Designing a minibinder for an Acinetobacter FIST domain-containing protein

Target sequence: MINPNDYNLIVCVNDQIDDSVAQKINKSVESIPEALIVRTHSNGAEASFLLLGISYCAVKICEGFLSKIGEMVAEKTLGDLMGTIKEGQKEPFIITAGGIIKGETYGFSLHHSIIFELNDGSTLKCLFKADWNMSEFNKAVIIFNKELRKYKKNDKNQISNIQETHLPYAGFQLITVDLENEILIHVKI

Starting binder: MRRIVRKEVTVVYKDSGREMRLTFDVDLPVIEPDDSERDILYILFENERRFRRDLQRALEEEARRSR

The predicted pose of the binder on its target:
């Protein structure tokens, strides 16, 4: 029996991901009882972003996840998940009624993101550059985790600052990582 | 004017070692290849938010039915 209120980590993947990658994702969270793995299936031709964006990888993290399993375990789990997802990515594309377009927009991947639900009901969405290699991608996840730690401790952090100074886009407070300066930054569309 | 199509989505997940399937309808705006990047991104993110709420509700209802 699934009770959604028991889940603090939701990993959505789609049927475009190889079964071997899906198994690795399952193994990454099998010892975490508050984790839910959801595979979505779509028929493709009229799939909107929602199905394709959820269909590859969207990782939802609630604040309770960070509190319940400890910061080191949470950061490792997130790093393992995002690394597995990035490693398993095929060439992304979006199938529309008029044809096929890239699975990226404004240089960001439409297939990878970390979604963080804050206790105040607001939602962060961390975007990743489509052209980052594995090293750059892993560095970005480390920087994101560092800011999550500061946020949880109520230390001065970029997450809170962005929330106070910028408006959401489509219901998400959009952020990404500036690898050169090693900070989180707002994404303005 | 943007077309909306209603699609049936199947979600597959595991519950206590059993594979479960959950099917529900979603309304999807049609994305055209010549849509602007801004419109594409807005549509995709709005639909992602709505899908996550619909999934949450569907899982809650399935939990109630499985008692």
């Amino acid at each position: 029996m699934i009770n959604p209120n028991d889940y603090n980590l939701i990993v959505c993947v789609n049927d475009q991901i190889d079964d071997s990658v899906a198994q690795k994702i399952n193994k990454s969270v099998e010892s975490i009882p508050e984790a839910l793995i959801v595979r979505t299936h779509s028929n493709g031709a009229e799939a909107s972003f929602l199905l394709l964006g959820i269909s590859y990888c969207a990782v939802k993290i609630c604040e309770g996840f960070l509190s319940k399993i400890g910061e080191m375990v949470a950061e490792k789990t997130l790093g393992d998940l995002m690394g597995t997802i990035k490693e398993g990515q095929k060439e992304p594309f979006i199938i529309t009624a008029g044809g096929i377009i890239k699975g990226e927009t404004y240089g960001f991947s439409l297939h990878h993101s970390i979604i963080f639900e804050l206790n105040d009901g607001s939602t962060l969405k961390c975007l990743f550059k489509a052209d980052w290699n594995m090293s750059e991608f892993n560095k970005a996840v480390i920087i994101f985790n560092k800011e999550l730690r500061k946020y949880k401790k109520n230390d001065k952090n970029q997450i809170s600052n962005i929330q106070e100074t910028h408006l959401p886009y489509a219901g998400f407070q959009l952020i990404t990582v500036d690898l050169e300066n090693e900070i989180l930054i707002h994404v303005k569309i | 004017m943007r077309r909306i199509v209603r699609k049936e989505v199947t979600v597959v997940y595991k519950d206590s070692g059993r594979e479960m399937r959950l099917t529900f309808d979603v309304d999807l705006p049609v994305i055209e290849p010549d849509d602007s990047e801004r419109d594409i991104l807005y549509i995709l993110f709005e639909n992602e938010r709505r899908f996550r709420r619909d999934l949450q509700r569907a899982l809650e209802e399935e939990a109630r039915r499985s008692r």

All structures and binding changes here are computed predictions, not laboratory measurements.

Binder F45, in the helix, rests against target K125, F172 and L174. What does F45T do?

Result: The variant is predicted to bind worse. Threonine hydrogen-bonds to K125 and still reaches F172 but loses L174. A small polar group probably cannot replace the ring on this largely hydrophobic patch.

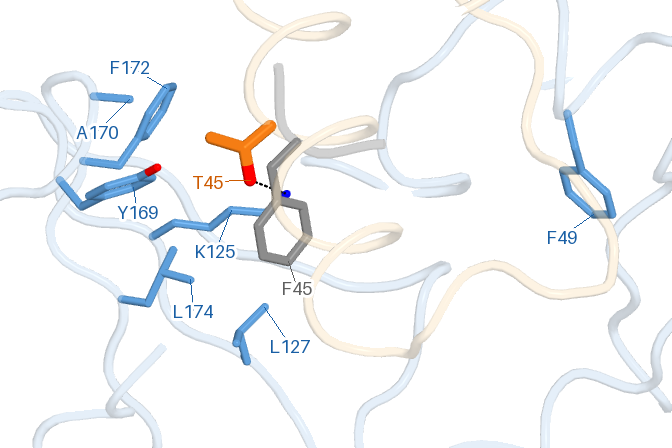
F45T near target K125, F172 and L174, with the old side chain gray, the new one orange and target residues blue. The close-ups each come from a single predicted structure, whose polar contacts are dashed; a bond that most other predictions lack is treated as absent in the text.

Farther along the helix, E60 lies against target P4. Does E60G, which removes the side chain, matter?

Result: Predicted binding is about the same. Glycine only grazes P4, so the glutamate's contact seems to contribute little.

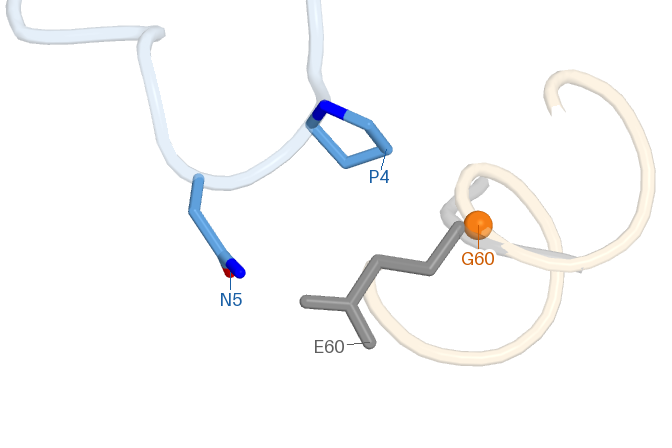
E60G with target P4 and N5.

Binder A63 just brushes target M1 and I2. What happens with the larger side chain of A63L?

Result: The model finds no real change in binding. Leucine reaches target M1 and N3, but a chain end is often mobile and may offer little grip.

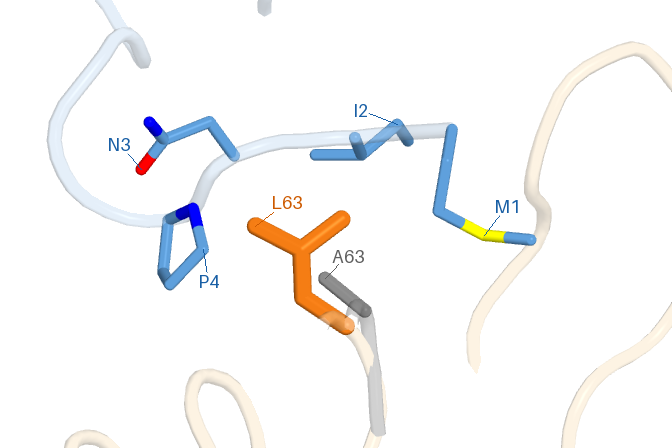
A63L with target residues M1 to P4.

Binder E48 forms a salt bridge with target K125 and touches I54 and F172, while binder F51 meets target T40 and I54. How do E48Q and F51L fare together?

Result: This pair is predicted to bind worse. Q48 keeps F172 but trades the salt bridge for a hydrogen bond, and L51 only skims target L52. Either the lost charge or the lost ring could be responsible.

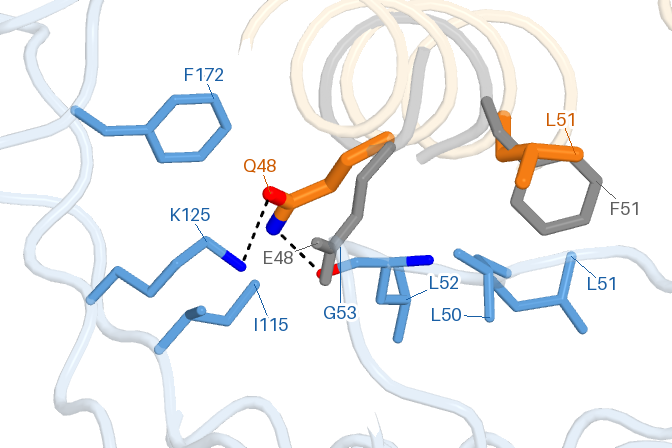
E48Q and F51L with target L52, K125 and F172.

In the binder's loop, V30 lightly touches target A97 and P33 sits against target G98. What follows from V30M with P33Y?

Result: Binding is expected to stay about level. M30 finds no lasting partner and Y33 grazes target T96 and A97. The binder repositions, with its E8 replacing T10 in backbone pairing with target H41, which suggests the strand can align in more than one way.

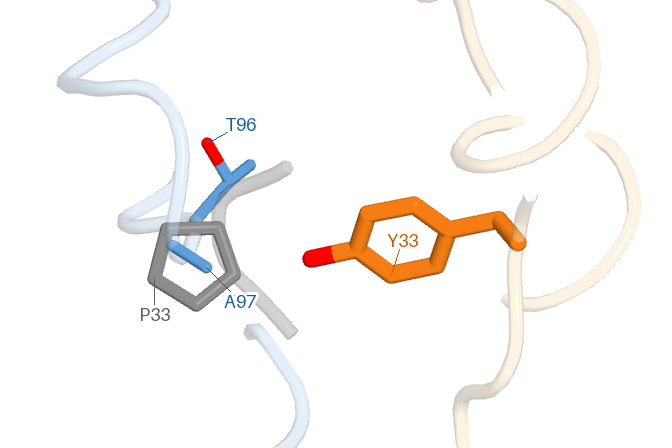
P33Y with target T96 and A97, the old binder overlaid on the new pose.

Binder A63 still makes only faint contact with target M1 and I2. What about the branched side chain of A63V?

Result: Predicted binding hardly moves. Valine sits more fully against both residues, but as with leucine, the added contact brings no evident benefit.

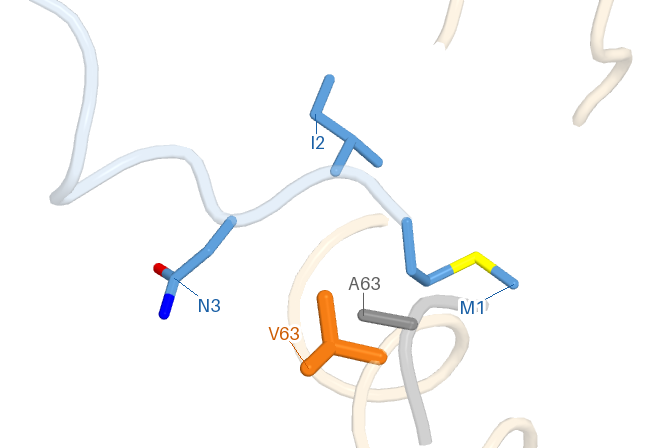
A63V with target M1, I2 and N3.

Binder I31 lies against target T96 and hydrogen-bonds to it through its backbone, and binder L59 covers target I2 and P4. What do I31F and L59K do?

Result: The variant is predicted to bind far worse. The model cannot place it reliably, so its contacts cannot be read. A crowded ring at 31 or a charge facing nonpolar residues at 59 are possible causes.

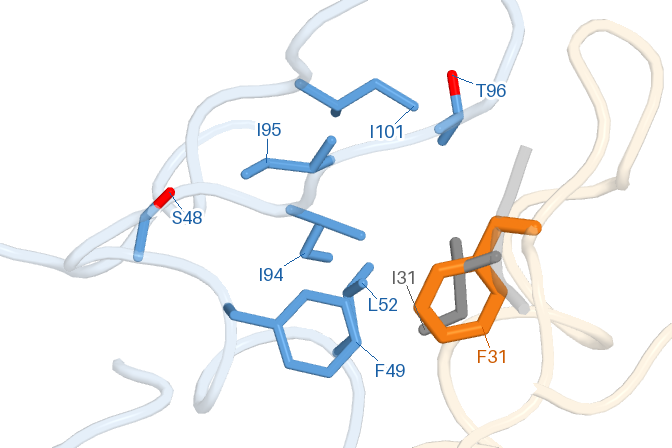
I31F with target F49, L52, I94 and T96.

Binder L28 touches target L51. Binder R52 contacts target F172 and forms a salt bridge with E117, but also sits near the positively charged K60. How does L28F with R52L compare?

Result: The pair is predicted to bind better and becomes the working design. F28 has no consistent contact, while L52 settles against target I115. Trading a conflicted charge for hydrophobic contact may outweigh the lost salt bridge, though neither substitution is tested alone.

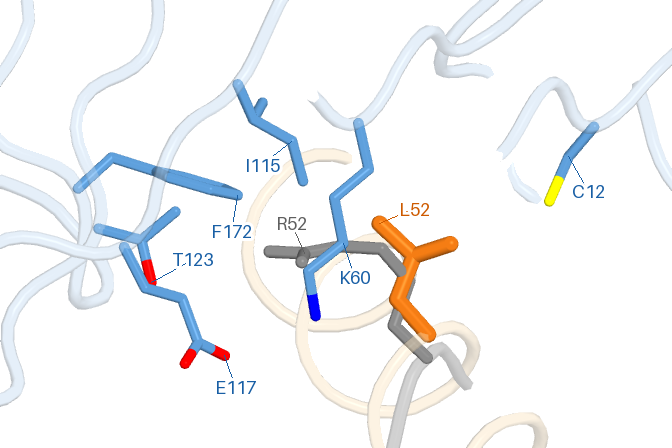
R52L with target K60, I115, E117 and F172.

In the binder's first strand, V12 pairs its backbone with target R39 and touches H41. What does V12T, adding a hydroxyl to a similar shape, change?

Result: Predicted binding is much as before. The strand slides, pairing T12 with target I37 and binder E8 with target H41. One set of backbone bonds apparently stands in for another.

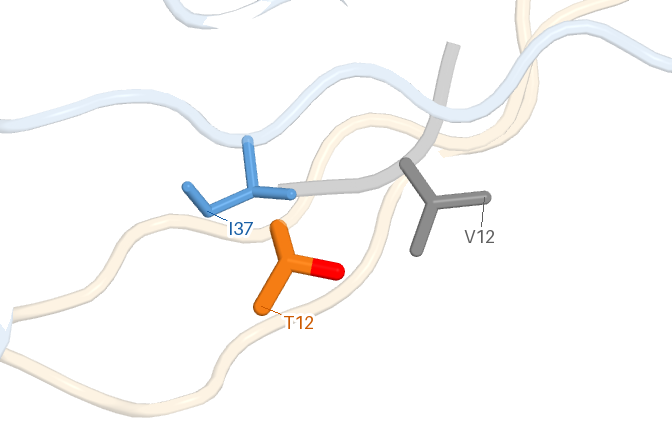
V12T with target I37, the old binder overlaid on the new pose.

The working design still has V12 beside target R39 and H41. How does the negative charge of V12D fare?

Result: This too leaves predicted binding about unchanged. The strand slides the same way, and D12 pairs with target I37. Backbone bonds need no particular side chain, which may explain the tolerance.

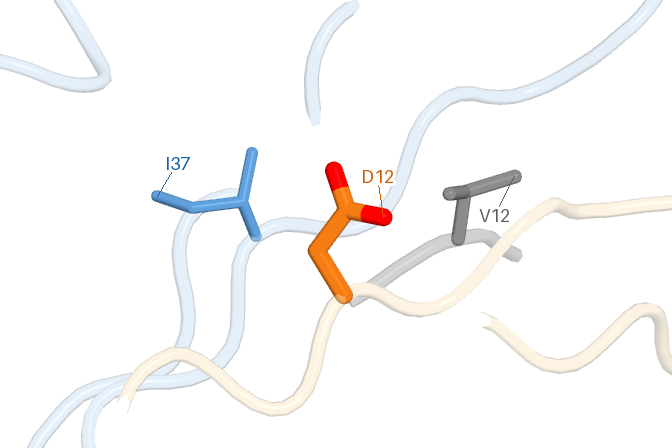
V12D with target I37, the old binder overlaid on the new pose.

Binder A63 now grazes target M1 and P4. What is the effect of A63I?

Result: The model predicts worse binding. Isoleucine reaches target I2, P4 and Y7, while binder F45 loses target L127 and binder E60 loses its hydrogen bond to target N5. The helix may be nudged, but leucine and valine were tolerated in the starting design, so size alone is an unconvincing explanation.

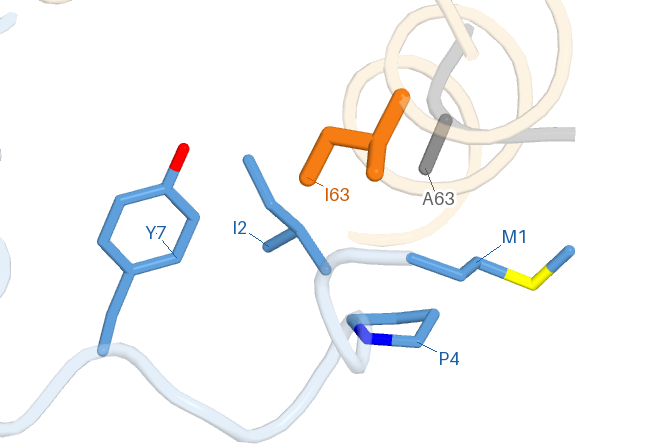
A63I with target I2, P4 and Y7.

Binder D15, late in the first strand, touches target M1. What happens with D15P?

Result: No appreciable change in binding is predicted. Proline just brushes target E34, and binder E8 again takes over the pairing with target H41. The aspartate's contact appears dispensable.

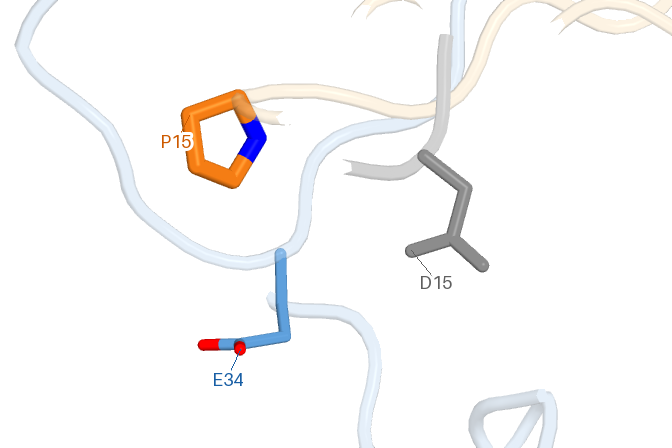
D15P with target E34, the old binder overlaid on the new pose.

Binder S16 sits in a loop and has no regular contact with the target. What does S16D do?

Result: The variant is predicted to bind better, and S16D joins the working design. Aspartate makes no regular contact either, and the small changes elsewhere do not explain the gain. An effect on loop shape or overall charge is conceivable.

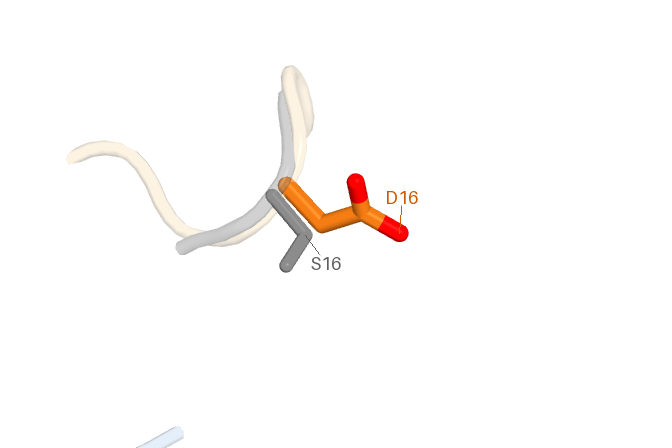
S16D, with no target residue close enough to draw.

Binder R38 hydrogen-bonds with target Y169 and the backbone of I189, and binder L59 rests on target P4. How do R38E and L59F perform together?

Result: Predicted binding is worse. E38 loses those bonds and only skims target Y106 and Y169, although F59 spreads across target I2, P4 and V38. Losing the arginine's hold is a plausible cause, but the larger ring could also be at fault.

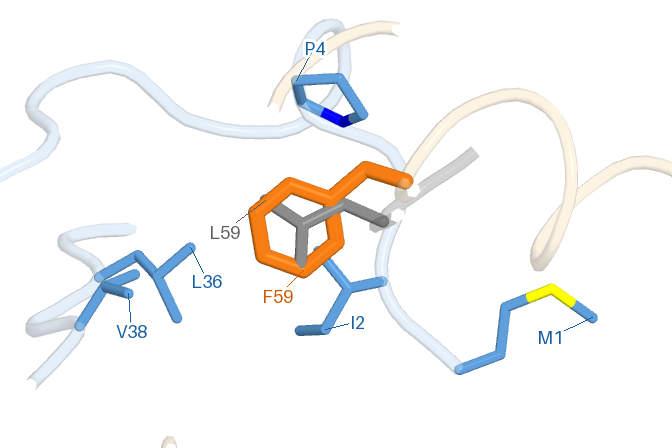
L59F with target I2, P4 and V38.

Binder V12 still pairs with target R39 and touches H41. What does V12T do now that D16 is present?

Result: Here it is predicted to bind better, and it is carried forward. The strand stays in place, so T12 keeps the R39 pairing and adds a hydrogen bond to H41. That bond probably helps, and its absence when the strand slid would fit the earlier neutral outcome.

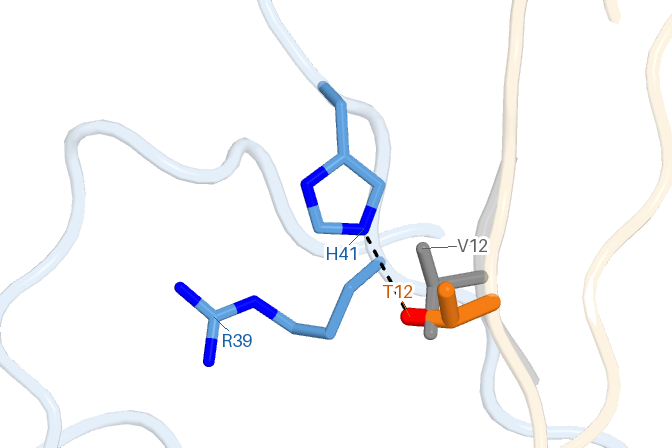
V12T with target R39 and H41.

Binder F28 now contacts target L50, and binder E62 touches target M1. What comes of F28L with E62Y?

Result: Binding is predicted to be far worse, so neither is kept. L28 returns to target L51, Y62 stays on M1, and binder E37 shifts from target E104 to T105 and Y106. The ring at 28 may matter, but these modest changes do not account for so large a drop, and E62Y may contribute.

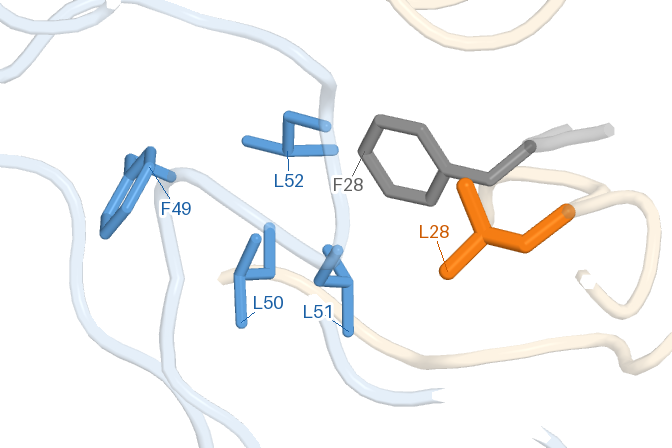
F28L with target F49, L50, L51 and L52.

The best design carries V12T, S16D, L28F and R52L. It is predicted to bind far better than the starting binder, with a confidently modelled interface.

Final binder: MRRIVRKEVTVTYKDDGREMRLTFDVDFPVIEPDDSERDILYILFENERRFLRDLQRALEEEARRSR

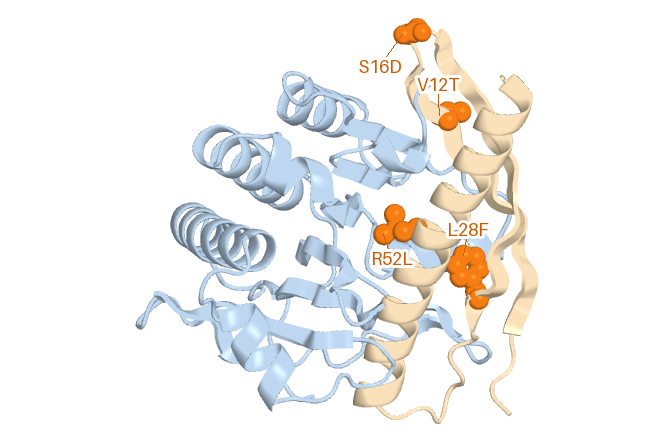
The final complex, with the target pale blue, the binder pale orange and the side chains that differ from the start as orange spheres.

For this target, the predictions favor a strand and a helix working together. Binder positions 10 and 12 pair their backbones with target H41 and R39, and threonine at 12 adds a hydrogen bond when that alignment holds. Along the helix, they favor an aromatic ring at 45 against target L127, F172 and L174. The best design also has glutamate at 48 for target K125, phenylalanine at 51 against target C12 and T40, leucine at 52 on target I115, arginine at 38 for target I189 and leucine at 59 on target P4. Outside the helix, it has phenylalanine at 28 by target L50 and isoleucine at 31 on target T96. All of these after 45 were tested only in pairs, so their individual worth is uncertain. Aspartate at 16 is favored without an evident contact.

The predictions argue against threonine at 45 and against the pairs E48Q with F51L, R38E with L59F, and especially I31F with L59K and F28L with E62Y. Enlarging position 63 toward the target's N-terminus brings no predicted gain, and isoleucine there is unfavorable.